Researcher: The starting design is a nanobody against a universal stress protein family protein from Actinomycetes.

Target: MTVVIGYFGGPEGKAALHHGAMEAQNHGQRLVVVDATPTTGSDSDALRQLDHGGIEYQLHEARLPDPAENVLQAAQEHSASLIVIGLRHRSPVGKLLLGSHAQRVLLEADVPVLAVKSPPSATTG

Nanobody, numbered sequentially along the chain: EVQLVESGGGLVQPGGSLRLSCVGSGRNFRFLPVGWYRQAPGQEPEFLARIVANGRTSYADSVKGRFTISRDLAKSTVYLQMDYLKPEDTAVYYCNANDPFGYENAWGQGTQVTVSS

Co-folded model of the target and the binder:
Amino acid sequence: MTVVIGYFGGPEGKAALHHGAMEAQNHGQRLVVVDATPTTGSDSDALRQLDHGGIEYQLHEARLPDPAENVLQAAQEHSASLIVIGLRHRSPVGKLLLGSHAQRVLLEADVPVLAVKSPPSATTG
Amino acid sequence: EVQLVESGGGLVQPGGSLRLSCVGSGRNFRFLPVGWYRQAPGQEPEFLARIVANGRTSYADSVKGRFTISRDLAKSTVYLQMDYLKPEDTAVYYCNANDPFGYENAWGQGTQVTVSS
């Protein structure tokens, strides 16, 4: 079976990479990463961290303009058993807010979604 | 979460061999990068060898050709085979499991290796 990671960038995206990689490794599953960052990004650094740790994965080409749609499409294409995404640690004031891409994935996915937060900065403890 | 225990240290004569074991617990240990380090009194830990999830290895120049790192996934154990030991290899040896994203960073308590006649 296949784990699909929706990588939207940031610390929450790195959390999704970490936890998705561990799920796939622990269950002998294929790992597919969707780099769904919209613009810049030197997000090659996060993927290099996977490579540096010796984690095998397939990079899914993001062909659609909507980042969440790329993740959902990749999950269908690869017959994913699990989607992994990160959640923002902070949200704007006053409302129940998810990142728009995470919200869309949670609402529209046809398979279980593992949503993870970046850790608080307690790794030194 | 991840806990590590080193074993296999002891007293050995110059030119001898020793195999250290690092047994890890925790659900993620089997696929974390694991490194061996050593520390003599009053010094910083010295990197020796590392093995990553897909089995790739790397070595410090000071031990290349004499030390071999390996991993047994079924036993959740990483080994350091040390051959042609010299008095300057005397140190406390530590294993470390450290994922590249910084979510896991664990050290064992260390095992003493003493090389002397």
């Amino acid at each position: 079976m296949t784990v699909v990671i929706g990588y939207f960038g940031g610390p929450e995206g790195k959390a999704a990479l970490h936890h998705g990689a561990m799920e796939a490794q622990n269950h002998g599953q294929r790992l597919v990463v969707v780099d769904a960052t919209p613009t810049t990004g030197s997000d090659s650094d996060a993927l290099r961290q996977l490579d540096h740790g010796g984690i095998e994965y397939q990079l899914h080409e993001a062909r659609l303009p909507d980042p969440a749609e790329n993740v959902l499409q990749a999950a269908q294409e690869h017959s994913a058993s699990l989607i992994v995404i990160g959640l923002r640690h902070r949200s704007p004031v006053g409302k129940l807010l998810l990142g728009s891409h995470a919200q869309r994935v949670l609402l529209e996915a046809d398979v279980p979604v593992l949503a993870v937060k970046s850790p608080p900065s307690a790794t030194t403890g | 979460e991840v806990q590590l225990v080193e074993s296999g240290g002891g007293l050995v004569q110059p030119g001898g061999s020793l195999r250290l074991s690092c047994v890890g617990s925790g659900r993620n240990f089997r696929f974390l990068p694991v490194g061996w380090y050593r520390q003599a009194p009053g010094q910083e830990p010295e990197f020796l060898a590392r093995i990553v999830a897909n089995g790739r290895t790397s070595y410090a120049d000071s031990v290349k050709g004499r030390f071999t790192i390996s991993r047994d996934l079924a036993k959740s154990t990483v080994y350091l085979q040390m051959d042609y030991l010299k008095p300057e290899d005397t140190a406390v040896y530590y294993c470390n499991a450290n994922d590249p994203f910084g979510y896991e960073n664990a050290w064992g308590q260390g095992t003493q290796v003493t090389v002397s006649s």

How does it sit?

Modeller: It lies across two target helices and an adjoining loop. CDR1 meets target M22, E23, Q25 and N26, CDR2 follows the loop around target G54, and CDR3 rests against both helices, near target H18 and Q49. All structures and binding effects here are computed estimates that only experiments could confirm.

Researcher: Consider D99→T in CDR3, where the aspartate packs against target H18. Does it raise, lower or preserve predicted binding?

Modeller: It lowers it sharply, leaving no reliable pose. The mutation removes a charge and adds a branch near the backbone, but the contacts don't explain the loss.

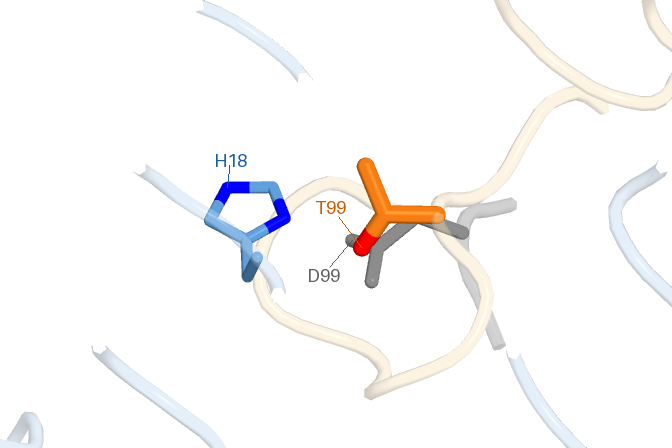
D99→T beside target H18, with the old side chain gray, the new one orange and target residues blue. The close-ups each come from a single predicted structure, whose polar contacts are dashed; the text counts only contacts that most of the models share.

Researcher: Binder V52 in CDR2 rests on target G53 and G54. True or false: V52→L would cost some binding.

Modeller: True, predicted binding falls. Leucine keeps those contacts, but binder R56 loses its hydrogen bond to the backbone of target D51. The longer side chain may nudge CDR2 out of place.

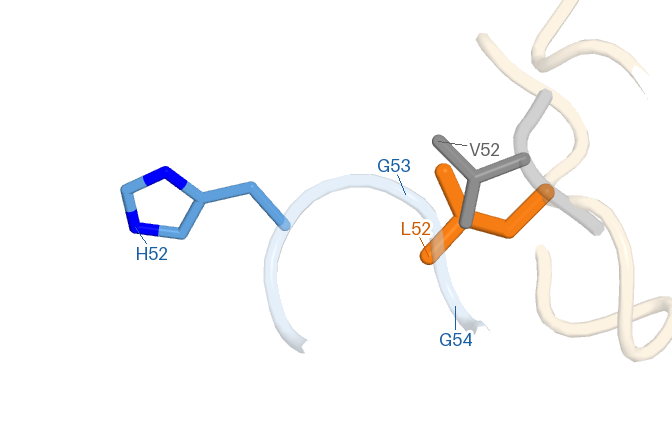
V52→L with target H52, G53 and G54.

Researcher: G102 in CDR3 makes no steady target contact. Would G102→M bind less well than the incumbent, our best design so far?

Modeller: Yes, far less well in the prediction, with no dependable pose. Glycine may permit the turn that positions its neighbours, binder F101 and Y103.

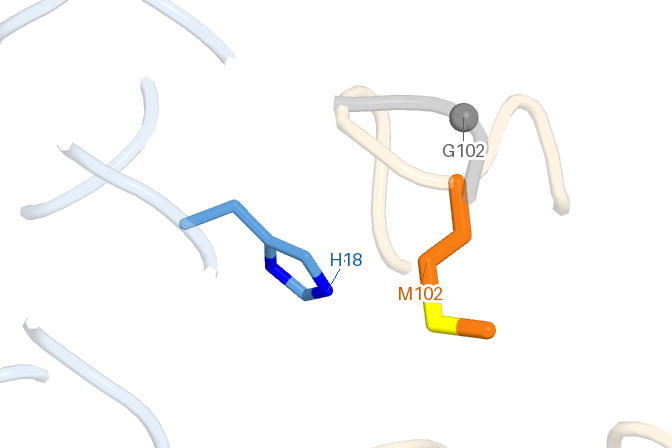
G102→M near target H18.

Researcher: Back at the valine on target G53 and G54, is binding enhanced by V52→H?

Modeller: No, predicted binding is greatly diminished, and the placement becomes uncertain. Together with leucine, this suggests that a compact side chain fits best against these glycines.

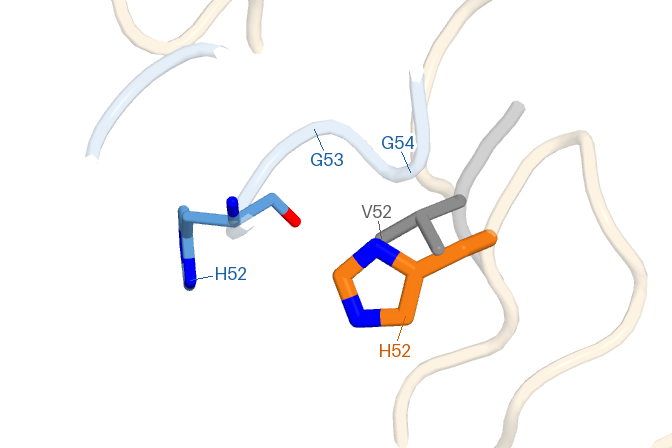
V52→H with target H52, G53 and G54.

Researcher: F101 in CDR3 packs against target K14, L17, H18, Q49 and L50. Comment on whether F101→D favours or disfavours binding.

Modeller: It strongly disfavours predicted binding, and no clear pose emerges. The ring bridges both helices, and a short, charged aspartate probably cannot replace it against those leucines.

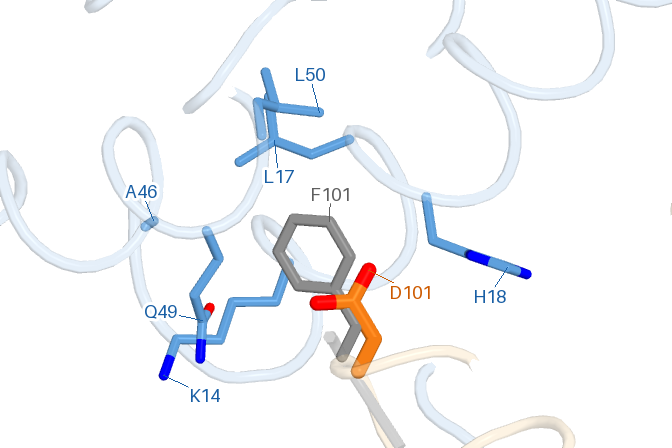
F101→D overlaid on the incumbent's pose, with target K14, L17, H18, Q49 and L50.

Researcher: Binder A53 forms a backbone hydrogen bond with target G53, D99 touches target H18, and P100 touches target Q49. Does A53→T + D99→N + P100→F improve complementarity?

Modeller: No, modelled binding worsens greatly, without a trustworthy pose. Losing proline's rigidity could unsettle CDR3, but no single mutation can be blamed.

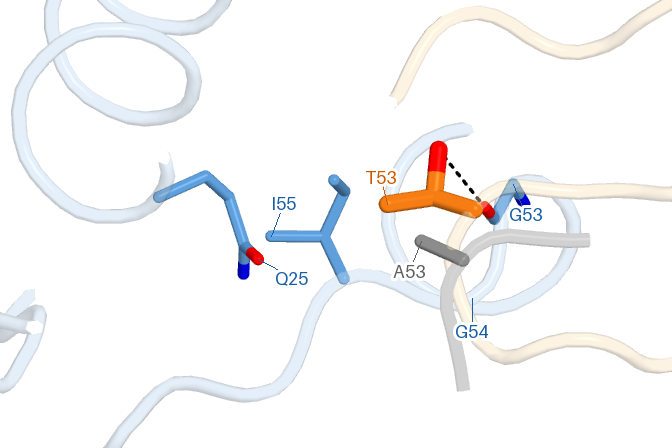
A53→T with target Q25, G53, G54 and I55.

Researcher: Consider A53→F + D99→S + P100→G, at the same positions facing target G53, H18 and Q49. Does binding rise, fall or hold?

Modeller: It is predicted to fall steeply, with the pose unresolved. Phenylalanine might crowd the target loop and glycine might loosen CDR3, though their effects cannot be separated.

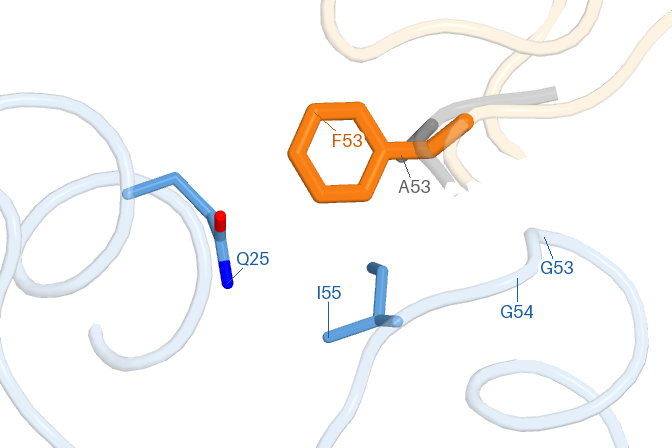
A53→F with target Q25, G53, G54 and I55.

Researcher: Y103 in CDR3 hydrogen-bonds to the backbone of target A15 and packs on A15, H18 and P119. Binder V52 and A53 meet the target's glycines. True or false: V52→L + A53→L + Y103→F would cost binding.

Modeller: True, much of the predicted binding goes, along with any convincing pose. Phenylalanine lacks the hydrogen-bonding hydroxyl and CDR2 gains bulk, so both loops may suffer.

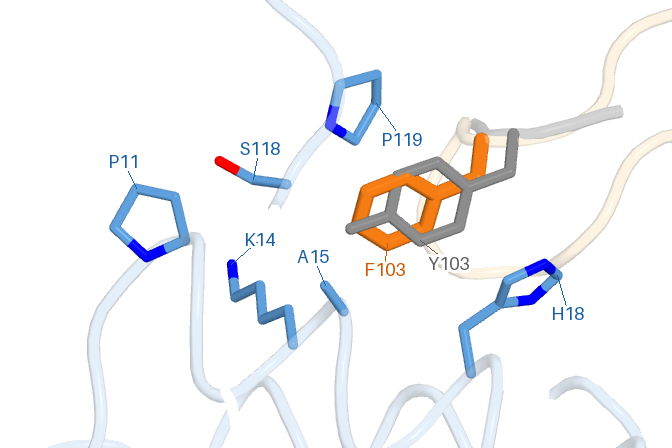
Y103→F with target residues including A15, H18 and P119.

Researcher: Would Y103→W alone, replacing that ring and its bond to target A15, bind less well than the incumbent?

Modeller: Yes, it is expected to bind less well. Tryptophan packs on target K14, A15, H18, S118 and P119 but loses the hydrogen bond. The broader contact apparently fails to compensate.

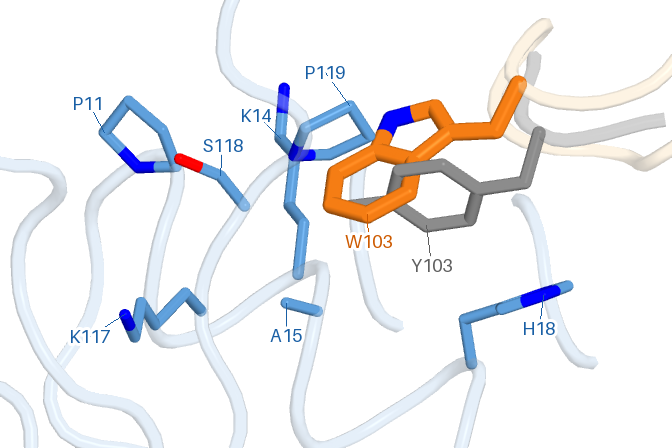
Y103→W with target residues including K14, A15, H18, S118 and P119.

Researcher: Is binding enhanced by F101→L, at the ring lying between target L17, H18 and L50?

Modeller: No, computed binding is much diminished, and the nanobody finds no reliable placement. Leucine is hydrophobic too, so the site probably also needs the ring's size and flat shape.

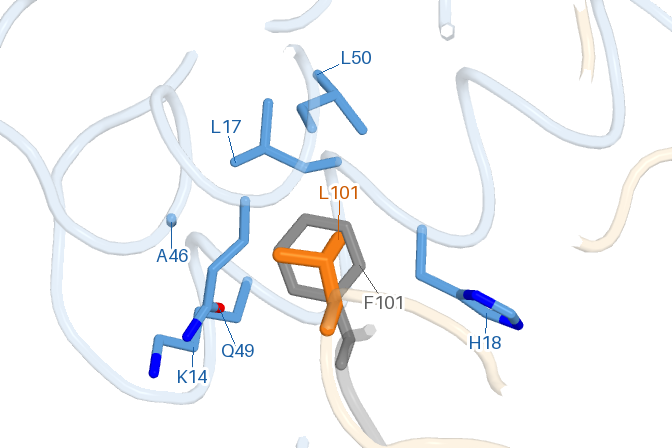
F101→L with target K14, L17, H18, A46, Q49 and L50.

Researcher: Binder F31 touches target Q25, binder N54 hydrogen-bonds to the target's G54 backbone and E56, and Y103 bonds to target A15. Comment on whether F31→Y + N54→Y + Y103→M favours binding.

Modeller: The prediction heavily disfavours it and offers no credible pose. Side chains that supply hydrogen bonds are replaced in both CDR2 and CDR3, which may matter, but CDR1 changes too.

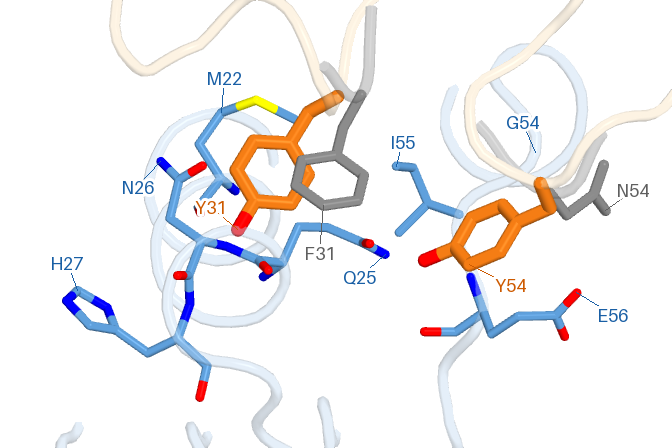
N54→Y and F31→Y overlaid on the incumbent's pose, with target residues including Q25, G54 and E56.

Researcher: Does A53→H alone improve complementarity where the alanine's backbone pairs with target G53?

Modeller: No, predicted binding is far worse and the pose is uncertain. With the backbones so close, there is probably little room for a ring.

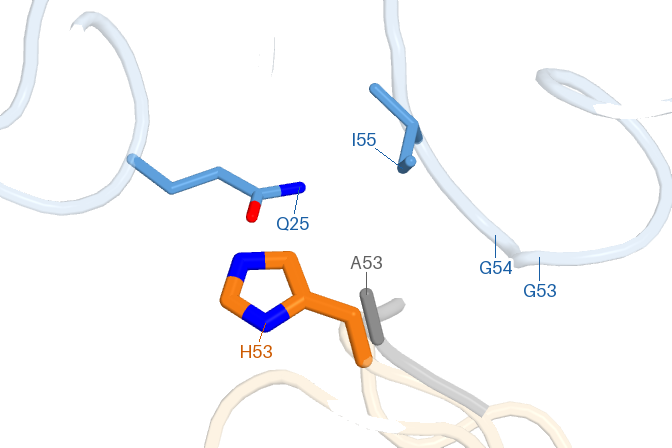
A53→H with target Q25, G53, G54 and I55.

Researcher: Consider P33→S in CDR1, where the proline only grazes target G53. Does it raise, lower or preserve binding?

Modeller: It raises predicted binding, and this candidate becomes the incumbent. Serine still only brushes that glycine, but binder R30 now packs on target Q25, and F31 gains target H18 and A21, while Y103 stops packing on target A15. Releasing proline's backbone constraint may let CDR1 settle against the helix.

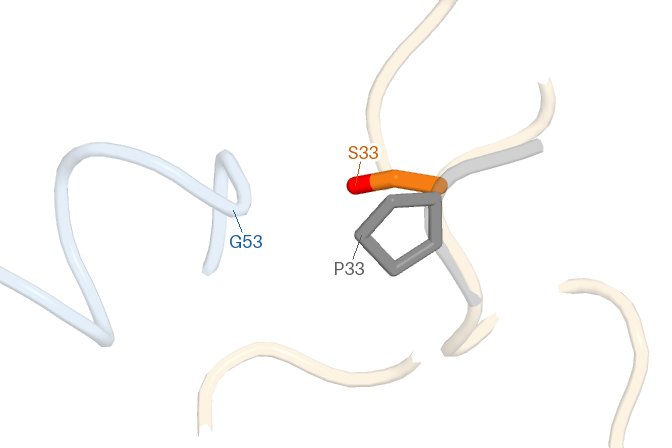
P33→S near target G53.

Researcher: Binder L32 and N98 have no steady target contacts, and A53 pairs with target G53. True or false: adding L32→F + A53→S + N98→E would cost binding.

Modeller: False, predicted binding is about the same, so the incumbent stays. S53 keeps the backbone bond and adds a hydrogen bond to target Q25, and binder P100 gains target I55. F32 and E98 make no lasting contact. Serine seems small enough to fit, though the new contacts bring no clear net gain.

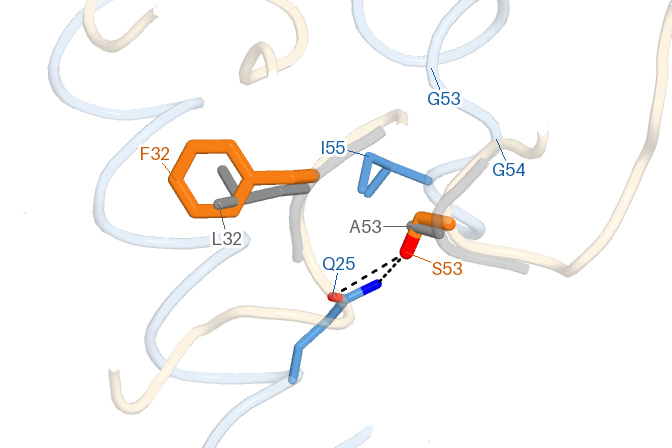
A53→S and L32→F with target Q25, G53, G54 and I55.

Researcher: In the incumbent, F31 packs on target H18, A21, M22, Q25 and I55, D99 on H18, and Y103 on H18 and P119. Would F31→E + D99→E + Y103→Q bind less well?

Modeller: Yes, far less well by prediction, with no settled pose. Swapping both aromatic rings for polar chains plausibly strips away packing, although the mutations are not separated.

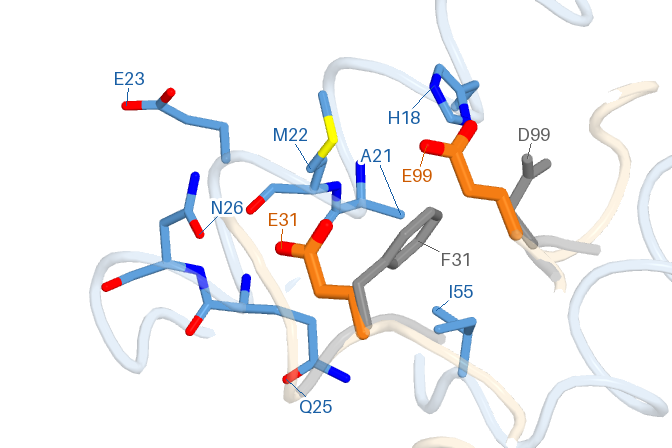
F31→E and D99→E overlaid on the incumbent's pose, with target residues including H18, A21, M22, Q25 and I55.

Researcher: Binder R30 leans on target Q25, F31 covers the patch around target A21, and D99 touches target H18. Is binding enhanced by R30→N + F31→I + D99→L?

Modeller: No, modelled binding drops greatly. N30 hydrogen-bonds to target N26, and the backbone of binder F101 to target Q49. However, I31 keeps only target M22, Q25 and I55, and L99 has no steady contact. Lost packing around target H18 may outweigh the new bonds.

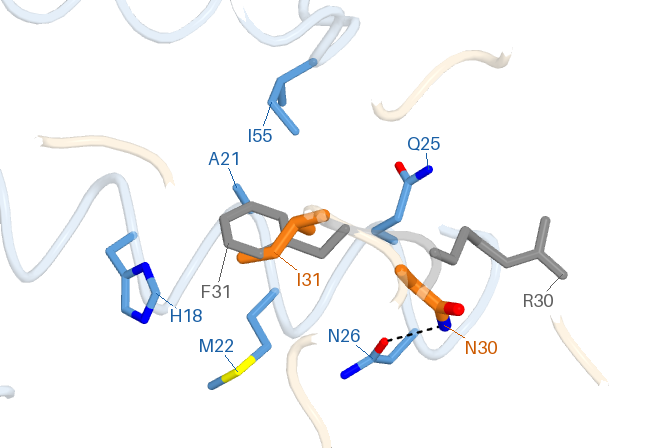
F31→I and R30→N with target H18, A21, M22, Q25, N26 and I55.

Researcher: Binder A53 pairs with target G53, N98 has no steady contact, and D99 packs on target H18. Comment on whether A53→S + N98→E + D99→T favours or disfavours binding.

Modeller: It favours predicted binding, and this candidate becomes the incumbent. S53 adds the hydrogen bond to target Q25, T99 still packs on target H18, and E98 makes no steady contact. Binder P100 gains target L50 and I55, and Y103 packs on target A15 again. D99→T alone was strongly unfavourable in the starting design, so its effect seems to depend on the surrounding residues. No single mutation can take the credit.

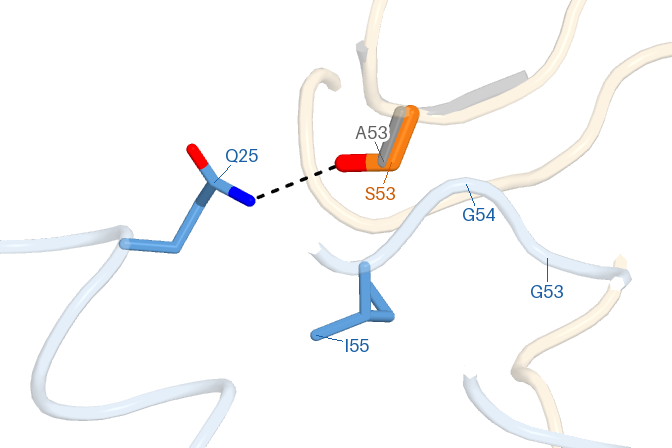
A53→S with target Q25, G53, G54 and I55.

Researcher: Which design is best overall?

Modeller: The one carrying P33→S + A53→S + N98→E + D99→T. It is predicted to bind far better than the start, with moderate confidence in the modelled interface.

Its sequence is: EVQLVESGGGLVQPGGSLRLSCVGSGRNFRFLSVGWYRQAPGQEPEFLARIVSNGRTSYADSVKGRFTISRDLAKSTVYLQMDYLKPEDTAVYYCNAETPFGYENAWGQGTQVTVSS

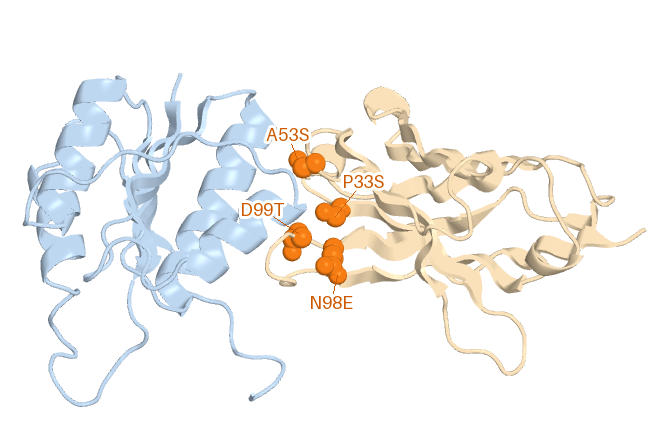
The final complex, with the target pale blue, the binder pale orange and side chains that differ from the start as orange spheres.

Researcher: What does this target want from a binder?

Modeller: The predictions favour aromatic rings around target H18. That means phenylalanine at binder 101 between the helices, tyrosine at 103 with its bond to the backbone of target A15, and probably phenylalanine at 31 over target A21, M22 and I55.

Against the target's glycine loop, they favour compact residues: valine at binder 52 and a small one at 53, where serine can reach target Q25. The best design also keeps hydrogen bonds from binder N28 to target N26, N54 to target E56, and R56 to the target backbone.

Loop shape appears to matter too, with serine preferred over proline at binder 33, glycine kept at 102, and threonine at 99 helpful at most in combination. The predictions argue against bulk at 52, 53 or 102, a non-aromatic residue at 101, and trading Y103's hydrogen bond for a larger ring.